# An antibody Fv against a predicted hydrocarbon binding protein from Bacillus

Target, the predicted hydrocarbon binding protein: MEQIQFLEKIAEQNVPASSIMLMREWVIPELLRNHSDSVLYWSGKKLARSFPCQTIDDIALFFDRVGFGTLTILSEKSEKLEFQLSGEIVSLRFDLNSEPSYFLEAGFLAEQIQTQKQVICESVFQTKKRGKIVIFTVQWDQKDSI

Starting Fv, with heavy and light chains each numbered sequentially: VH: EVQLVQSGPELKKPGASVKVSCKASGYDFIKYAMNWVRQAPGQGLEWMGWINILLLHITYADDFKGRFVFSLDTSVSTAYLQISSLKAEDTAVYYCERFSTSSNWGQGTLVTVSS VL: DIQVTQSPSSLSASVGDRVTITCITSTDVFSWLNWYQQKPGKVPKLLISGASTLQPGVPSRFSGSGSGTDFTLTISSLQPEDVATYYCLQHLKRPFTFGQGTKVEIK

Predicted complex (target, then binder):
């Protein structure tokens, strides 16, 4: 399915939040077991290659469109970039799981920033349960240009 | 080689409409956003807005909301700028740009509006 | 909207001079700032992306620096072919915003 046709067909449809929560919190973890982190991270990078973004605003728009949450940029240092993820779907995941996985989103961000900055990037995340937010840190080495 | 080829110059009267085309080649058209940029005679560059084709999202700068409409025909890899109810102050060169780290610009289309 | 103020609006310098052009943004744009060159009668050309990344084929006398709100384009030794108008563009947040431009001429 071409990416345009995919987004056009689903753009106006609504489903219960339970549909995505069941997949993200039960089905996928049960299928992947001990491999969940690395498979999700790699899958996020592959997803980014299918849906490339040319600016930070487009990454945030994608997150909103696919129900990942509200993404905002927090800071940039010489070799790292920090993002915050928040919103109702993020709060819901924390209500349902004490340790929700954000490796899919981390891989997506790493690949998108890698393309925009033209350097090899990797990403990690830290959950902040009290605030119901996730902090992503995307890092690179300026010498690892692509 | 990435190329953006725009339609030729237009001479119009106030109140008319114009449609500028920008035909893209040499890349996957749907995977890159298309900027539109205006430059009035002797003036600087103005960002008019853009289309993110993959996300089906159009953004117009405030001064270009209304009479300016961006559209696409993906079957021929072509972006369009339509300007309705033309005014003398719409006289400018209009550029399309494939926005990326390897920026590619069309040659520009002069639209002249005079009575 | 993020305001971008570019200075000076014009300058005239001798061949070999060091030239600096500044852009100041009203809010933090991190490193999401580009520099463009437009020679007389030509289309604009991207020189520097991401505040400091020189594009392929751009002479090494061009450099960009800064982050946050204060950005500088430097030409270390001005050449006759550098006569152009230079623009910065913030592209962190839509609507994107060009500076008003800096016209560079040779004395």
């Amino acid at each position: 399915m071409e990416q345009i046709q995919f987004l056009e067909k689903i753009a106006e449809q609504n489903v219960p939040a339970s549909s995505i929560m069941l997949m993200r919190e039960w089905v996928i973890p049960e299928l992947l077991r001990n491999h969940s982190d690395s498979v999700l991270y790699w899958s996020g990078k592959k997803l980014a290659r299918s849906f490339p973004c040319q600016t930070i605003d487009d990454i945030a728009l994608f997150f909103d469109r696919v129900g990942f949450g509200t993404l905002t940029i927090l800071s940039e240092k010489s070799e790292k970039l920090e993002f915050q993820l928040s919103g109702e779907i993020v709060s819901l995941r924390f209500d349902l799981n004490s340790e929700p996985s954000y490796f899919l989103e981390a891989g997506f961000l790493a690949e998108q920033i890698q393309t925009q900055k033209q350097v090899i990037c990797e990403s990690v995340f830290q959950t902040k349960k009290r605030g119901k937010i996730v902090i992503f840190t995307v890092q690179w080495d300026q010498k690892d240009s692509i | 080689e990435v190329q953006l080829v725009q339609s030729g110059p237009e001479l119009k009267k106030p109140g008319a409409s114009v449609k500028v085309s920008c035909k893209a080649s040499g890349y996957d058209f749907i995977k890159y956003a298309m900027n539109w940029v205006r430059q009035a005679p002797g003036q600087g560059l103005e960002w008019m807005g853009w289309i993110n084709i993959l996300l089906l999202h159009i953004t117009y700068a405030d001064d270009f909301k209304g009479r300016f409409v961006f559209s696409l025909d993906t079957s021929v890899s072509t972006a369009y700028l339509q300007i309705s109810s033309l005014k003398a102050e719409d006289t400018a060169v209009y550029y399309c740009e494939r926005f990326s780290t390897s920026s590619n610009w069309g040659q520009g289309t002069l639209v002249t509006v005079s009575s | 909207d993020i305001q971008v103020t570019q200075s000076p609006s014009s300058l005239s310098a001798s061949v070999g001079d060091r030239v600096t052009i500044t852009c100041i943004t009203s809010t933090d744009v991190f490193s999401w700032l580009n520099w463009y060159q437009q020679k007389p009668g030509k289309v604009p050309k991207l020189l520097i992306s991401g505040a400091s990344t020189l594009q392929p084929g751009v002479p090494s006398r061009f450099s960009g620096s800064g982050s946050g709100t204060d950005f500088t384009l430097t030409i270390s030794s001005l050449q006759p072919e550098d006569v152009a108008t230079y623009y910065c563009l913030q592209h962190l947040k839509r609507p994107f915003t060009f500076g008003q431009g800096t016209k560079v001429e040779i004395k």

None of these antibodies has been made or assayed, so every structure and effect on binding is a prediction.

## The heavy loops and CDR-L1

Problem: What does heavy Y32L/T101S do to the starting template?

Solution: The calculation has no clear preference, so the template stays. In CDR-H1, Leu32 rests against target Gln54, which the tyrosine only grazes, while Ser101 in CDR-H3 keeps threonine's contact with target Gln118. Losses nearby may offset the added packing: the heavy Lys31 backbone no longer hydrogen-bonds to target Gln54, and heavy Leu54 leaves target Pro52.

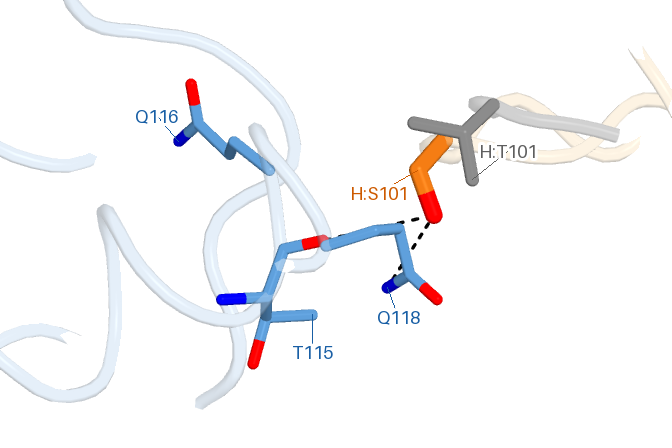
Heavy T101S, with the old side chain gray, the new one orange, and target Thr115, Gln116 and Gln118 blue. In every panel, a dashed line is a polar contact in that particular model; the text follows the consensus of the predictions, so the two can differ.

Problem: How does heavy S102H, in CDR-H3, compare?

Solution: It ranks about level with the template and is not kept. Serine has no steady partner on the target, and even the larger histidine only brushes target Gln118, suggesting that this position lies at the rim of the interface.

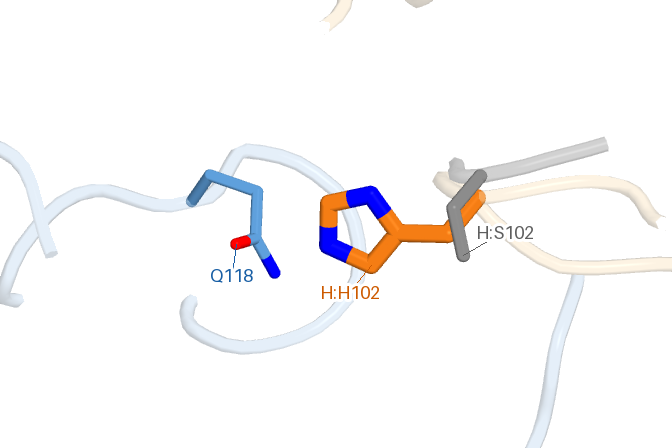
Heavy S102H beside target Gln118.

Problem: What happens when heavy L56R is paired with light F30Y?

Solution: The pair is neither favored nor disfavored, and the template stands. In CDR-H2, Arg56 keeps leucine's packing against target Glu8, forms a salt bridge with that acid and reaches target Ile4. Light Tyr30 covers target Ile73, Ser75 and Glu76 as phenylalanine does, but loses Leu74. The effects may cancel, or both may be small.

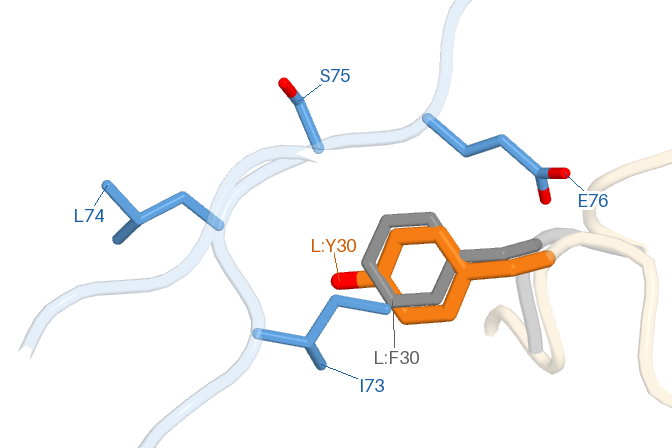
Light F30Y against target Ile73, Leu74, Ser75 and Glu76.

Problem: How does heavy Y32R fare together with light F30E?

Solution: This mutant is strongly disfavored by the calculation and is dropped. It cannot be placed reliably on the target, so its contacts are unknown. In the template, heavy Tyr32 grazes target Gln54, and light Phe30 lies along the target strand from Ile73 to Glu76. Glutamate would remove that ring and put negative charge near target Glu76, a plausible cost, though the arginine may share the blame.

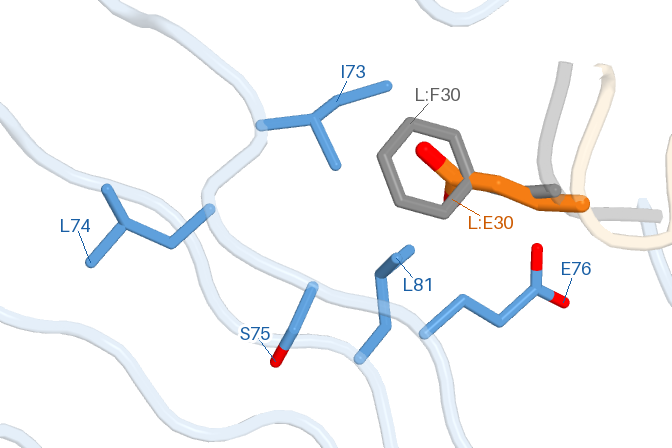
Light F30E with target Ile73 through Glu76 and Leu81.

## Around target Ile56, Asp57 and Asp58

Problem: What is the effect of light W32Y, in CDR-L1?

Solution: The calculation favors it, and it becomes the template. Tryptophan touches target Ile56, Leu81 and Lys117 and hydrogen-bonds to Gln116, whereas tyrosine retains only Ile56. Heavy Phe99 takes over from heavy Trp50 against target Thr55, and heavy Ala33 loses its backbone bond to target Gln54. The smaller ring may be easier to accommodate, but the contacts do not explain the gain.

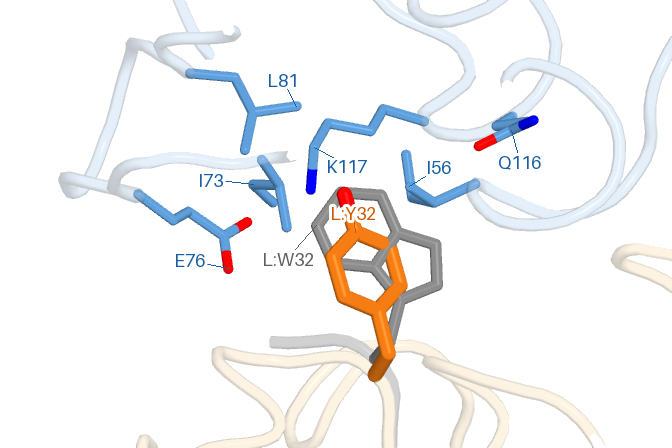
Light W32Y among target Ile56, Leu81, Gln116 and Lys117.

Problem: What comes of combining heavy W50L with light R94K?

Solution: The combination is favored, and both mutations enter the template. In CDR-L3, Arg94 lies against target Asp57 and Leu61 and forms a salt bridge with Asp57. Lys94 stays against Asp57, bonds to it through the backbone and pairs its charge with target Asp58. In CDR-H2, Leu50 only skims target Thr55 and Asp58, giving up tryptophan's packing on the latter.

Elsewhere, heavy Asn52 settles against target Asp58, heavy Lys31 bonds to the backbone of target Arg49, and heavy Ala33 regains its bond to target Gln54. Lysine may suit the adjacent acids better, but neither mutation is tested alone.

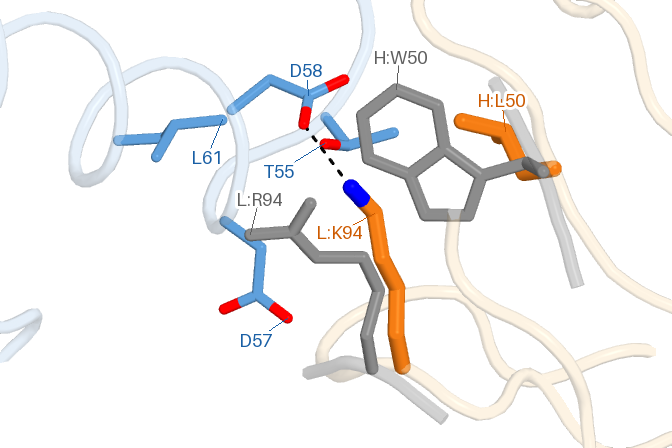
Light R94K and heavy W50L near target Thr55, Asp57, Asp58 and Leu61.

## The target's N-terminal helix, strand and central patch

Problem: Where does heavy I30V with light F30V rank?

Solution: It is disfavored, leaving the template unchanged. Heavy Val30 preserves isoleucine's contact with target Ile4. Light Val30 gives up the ring's contacts with target Ile73, Leu74 and Ser75, sitting against Glu76, Leu81 and Trp140 and bonding through its backbone to target Lys117. Light Ser31 also loses its backbone bond to target Glu76. Valine is probably too short to cover the strand, although the heavy mutation may contribute.

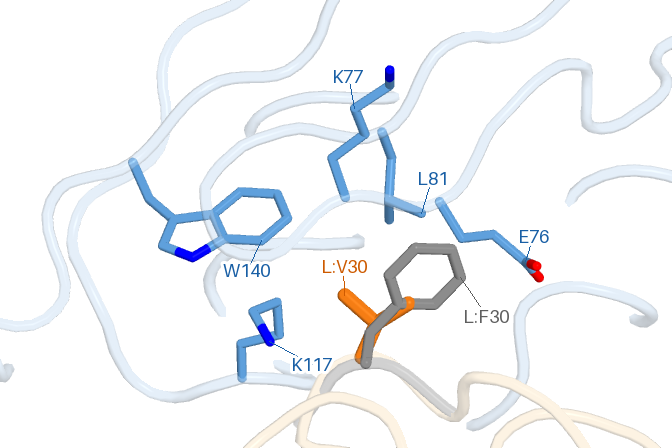
Light F30V, with the old binder overlaid on the new pose, near target Glu76, Leu81, Lys117 and Trp140.

Problem: How does the interface respond to heavy L55Y/F99L?

Solution: The calculation disfavors this mutant by a wide margin, and it is discarded. In CDR-H2, Leu55 nestles against target Leu7 and Leu61, with its backbone bonded to Arg65. Tyrosine trades these for contact with target Phe62 and a hydrogen bond to the backbone of target Phe51. In CDR-H3, Leu99 still meets target Thr55. A bulky, polar-tipped ring between the target's helices seems the likelier cause, though it is not isolated.

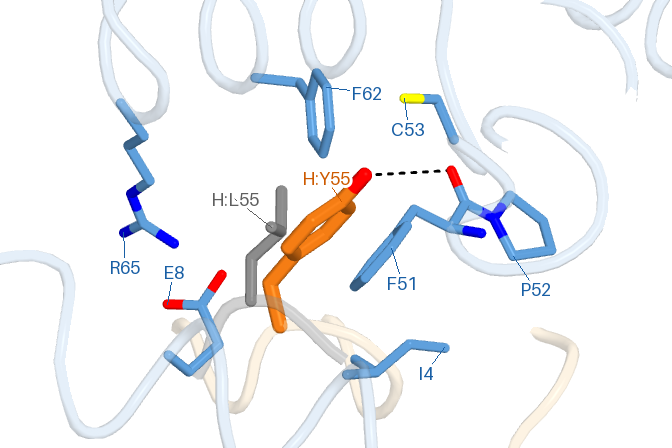
Heavy L55Y with target Phe51, Phe62, Arg65 and nearby residues.

Problem: What does heavy I53S, in CDR-H2, change?

Solution: Serine is disfavored, so isoleucine remains. Either side chain makes only glancing contact with target Ile4, which offers little explanation. The effect may be indirect, since heavy Asn52 stops packing against target Asp58 and light Leu92 leaves target Ile73, even as heavy Leu55 and Leu56 gain contacts.

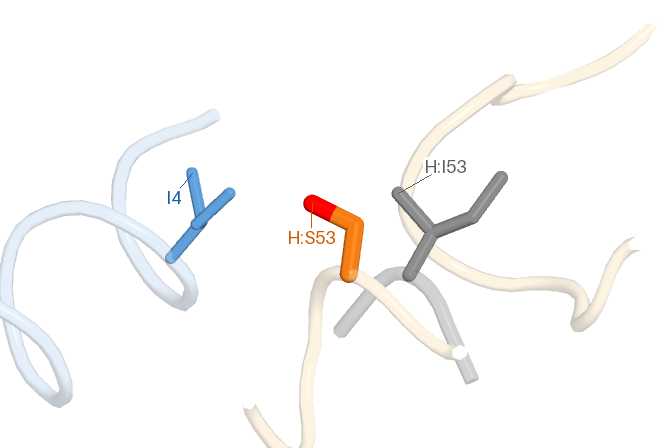
Heavy I53S next to target Ile4.

Problem: What follows from heavy N52M alongside light K94F?

Solution: The pair is disfavored by the calculation and set aside. Heavy Met52 touches target Cys53 and Asp58 but lacks asparagine's hydrogen bond to the acid. Light Phe94 keeps the packing and backbone bond with target Asp57, yet cannot replace lysine's salt bridge to Asp58. Surrounding that carboxylate with nonpolar side chains probably accounts for their joint cost.

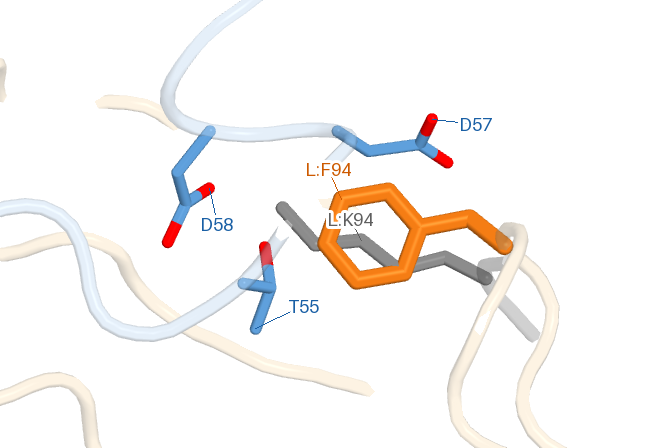
Light K94F beside target Thr55, Asp57 and Asp58.

Problem: How do heavy K31V and light F30L perform together?

Solution: They are disfavored, and neither is retained. Heavy Val31 still touches target Pro52 and bonds through its backbone to Gln54, but lysine's bond to the target Arg49 backbone is gone. Light Leu30 reaches target Ile73 and Glu76 while missing Leu74 and Ser75, which phenylalanine covers. Either loss could weaken predicted binding.

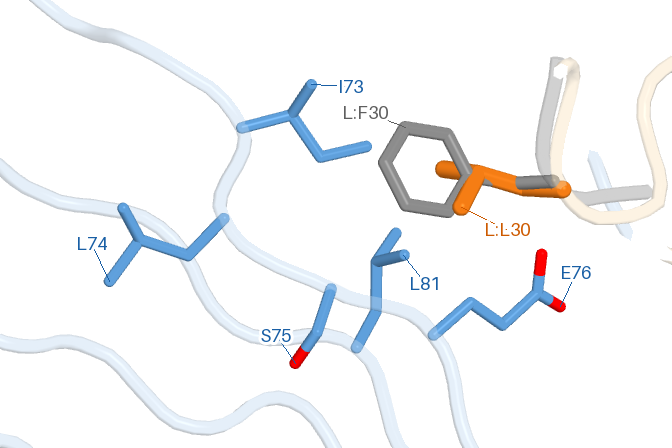
Light F30L against target Ile73 through Glu76 and Leu81.

## Around target Gln54 and Thr55

Problem: What happens with the reversion heavy L50W plus light F96Y?

Solution: This mutant is favored by the calculation and takes over as the template. Where leucine makes only faint contact, heavy Trp50 presses on target Thr55 and hydrogen-bonds to Asp58. In CDR-L3, Tyr96 keeps phenylalanine's packing on target Thr55, adds a hydrogen bond to it and reaches Asp57. Rings bearing a polar group appear to suit this polar patch. Since heavy Trp50 leaves in one favored pair and returns in another, its own contribution is uncertain.

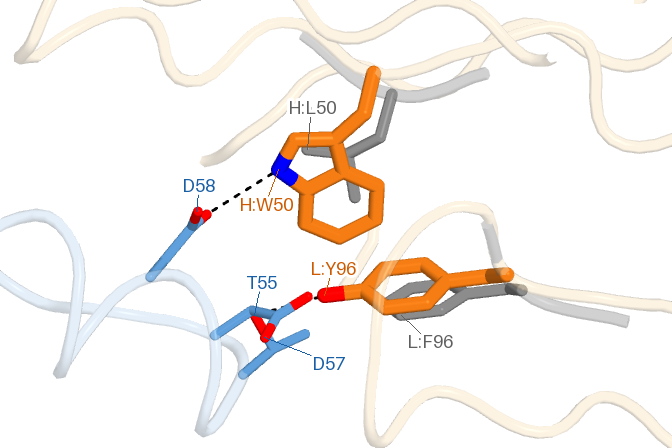
Light F96Y and heavy L50W around target Thr55, Asp57 and Asp58.

Problem: How does heavy A33M, in CDR-H1, fare?

Solution: It is heavily disfavored, and alanine stays. Methionine lies against target Gln54 and Thr55, but alanine's backbone bond to Gln54 disappears. Target Asp58 also loses its hydrogen bond from heavy Trp50 and its packing with heavy Asn52. The long side chain seems to crowd a site where the backbone needs to come close.

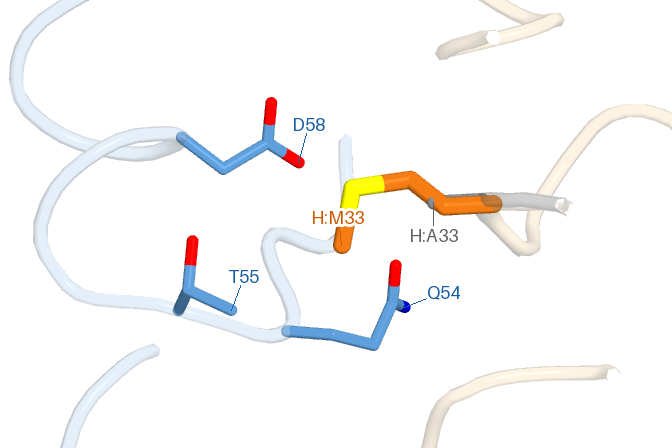
Heavy A33M near target Gln54, Thr55 and Asp58.

Problem: What is the result of light Y96M?

Solution: The calculation disfavors it, so the template keeps tyrosine. Methionine scarcely reaches target Thr55, losing the hydrogen bond there and the contact with target Asp57. Light Lys94 picks up a bond to Thr55, apparently without making up the difference. This single mutation supports a role for light Tyr96, though it does not separate the ring from the hydroxyl.

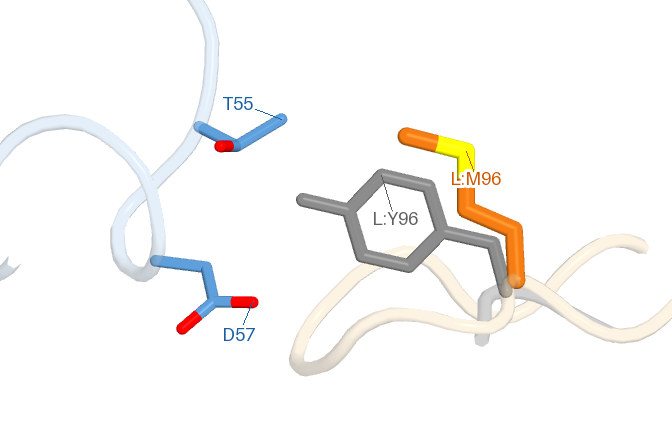
Light Y96M beside target Thr55 and Asp57.

## CDR-L1 and target Glu76

Problem: How does light S31Y/W32Y's further variant, light S31Y/Y32H, compare with the template?

Solution: The two rank about equally, and the template is retained. Light Ser31 hydrogen-bonds to target Glu76 through side chain and backbone, whereas Tyr31 leans on target Glu76 and Lys77. Light His32 keeps tyrosine's contact with target Ile56 and adds a bond to Glu76, perhaps compensating for the serine.

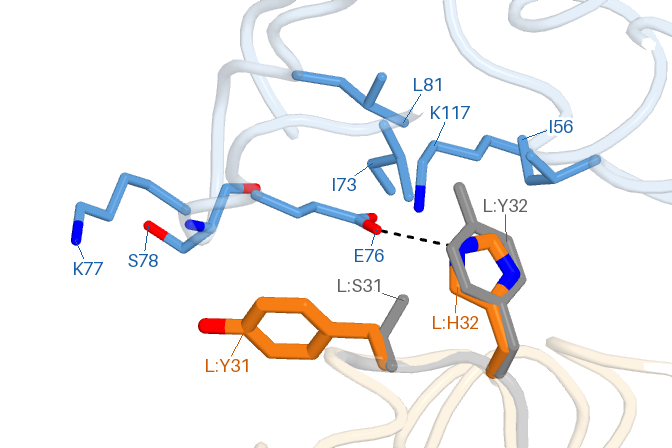
Light S31Y/Y32H among target Ile56, Glu76, Lys77 and their neighbors.

## The whole interface

The best design carries light W32Y/R94K/F96Y, with the heavy chain back at its starting sequence. The calculation strongly favors it over the starting Fv and models its interface with confidence.

Final design: VH: EVQLVQSGPELKKPGASVKVSCKASGYDFIKYAMNWVRQAPGQGLEWMGWINILLLHITYADDFKGRFVFSLDTSVSTAYLQISSLKAEDTAVYYCERFSTSSNWGQGTLVTVSS VL: DIQVTQSPSSLSASVGDRVTITCITSTDVFSYLNWYQQKPGKVPKLLISGASTLQPGVPSRFSGSGSGTDFTLTISSLQPEDVATYYCLQHLKKPYTFGQGTKVEIK

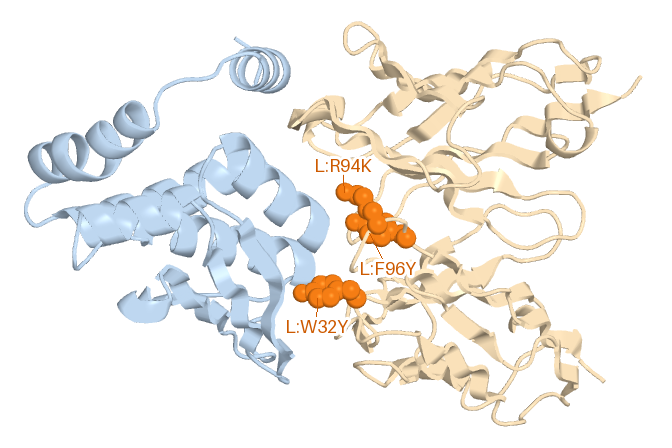
The final complex, with the target pale blue, the binder pale orange and the side chains that differ from the start as orange spheres.

The predictions favor close, polar partners for the target stretch from Gln54 to Asp58. Small heavy Ala33 appears to let the backbone reach Gln54, light Tyr96 offers Thr55 a ring and a hydrogen bond, and light Lys94 and heavy Asn52 meet Asp58 with a positive charge and a hydrogen-bond donor, joined by heavy Trp50. Over target Ile56, tyrosine is preferred to tryptophan at light 32.

On the flanks, where the evidence comes mostly from paired mutations, the predictions favor an aromatic ring at light 30 along the target strand, a nearby hydrogen-bond donor for target Glu76, and aliphatic side chains at heavy 53 and 55. They argue against bulk at heavy 33, serine at heavy 53 and methionine at light 96. Less certainly, they also discourage tyrosine at heavy 55, a smaller or acidic residue at light 30, and nonpolar replacements for the partners of target Asp58.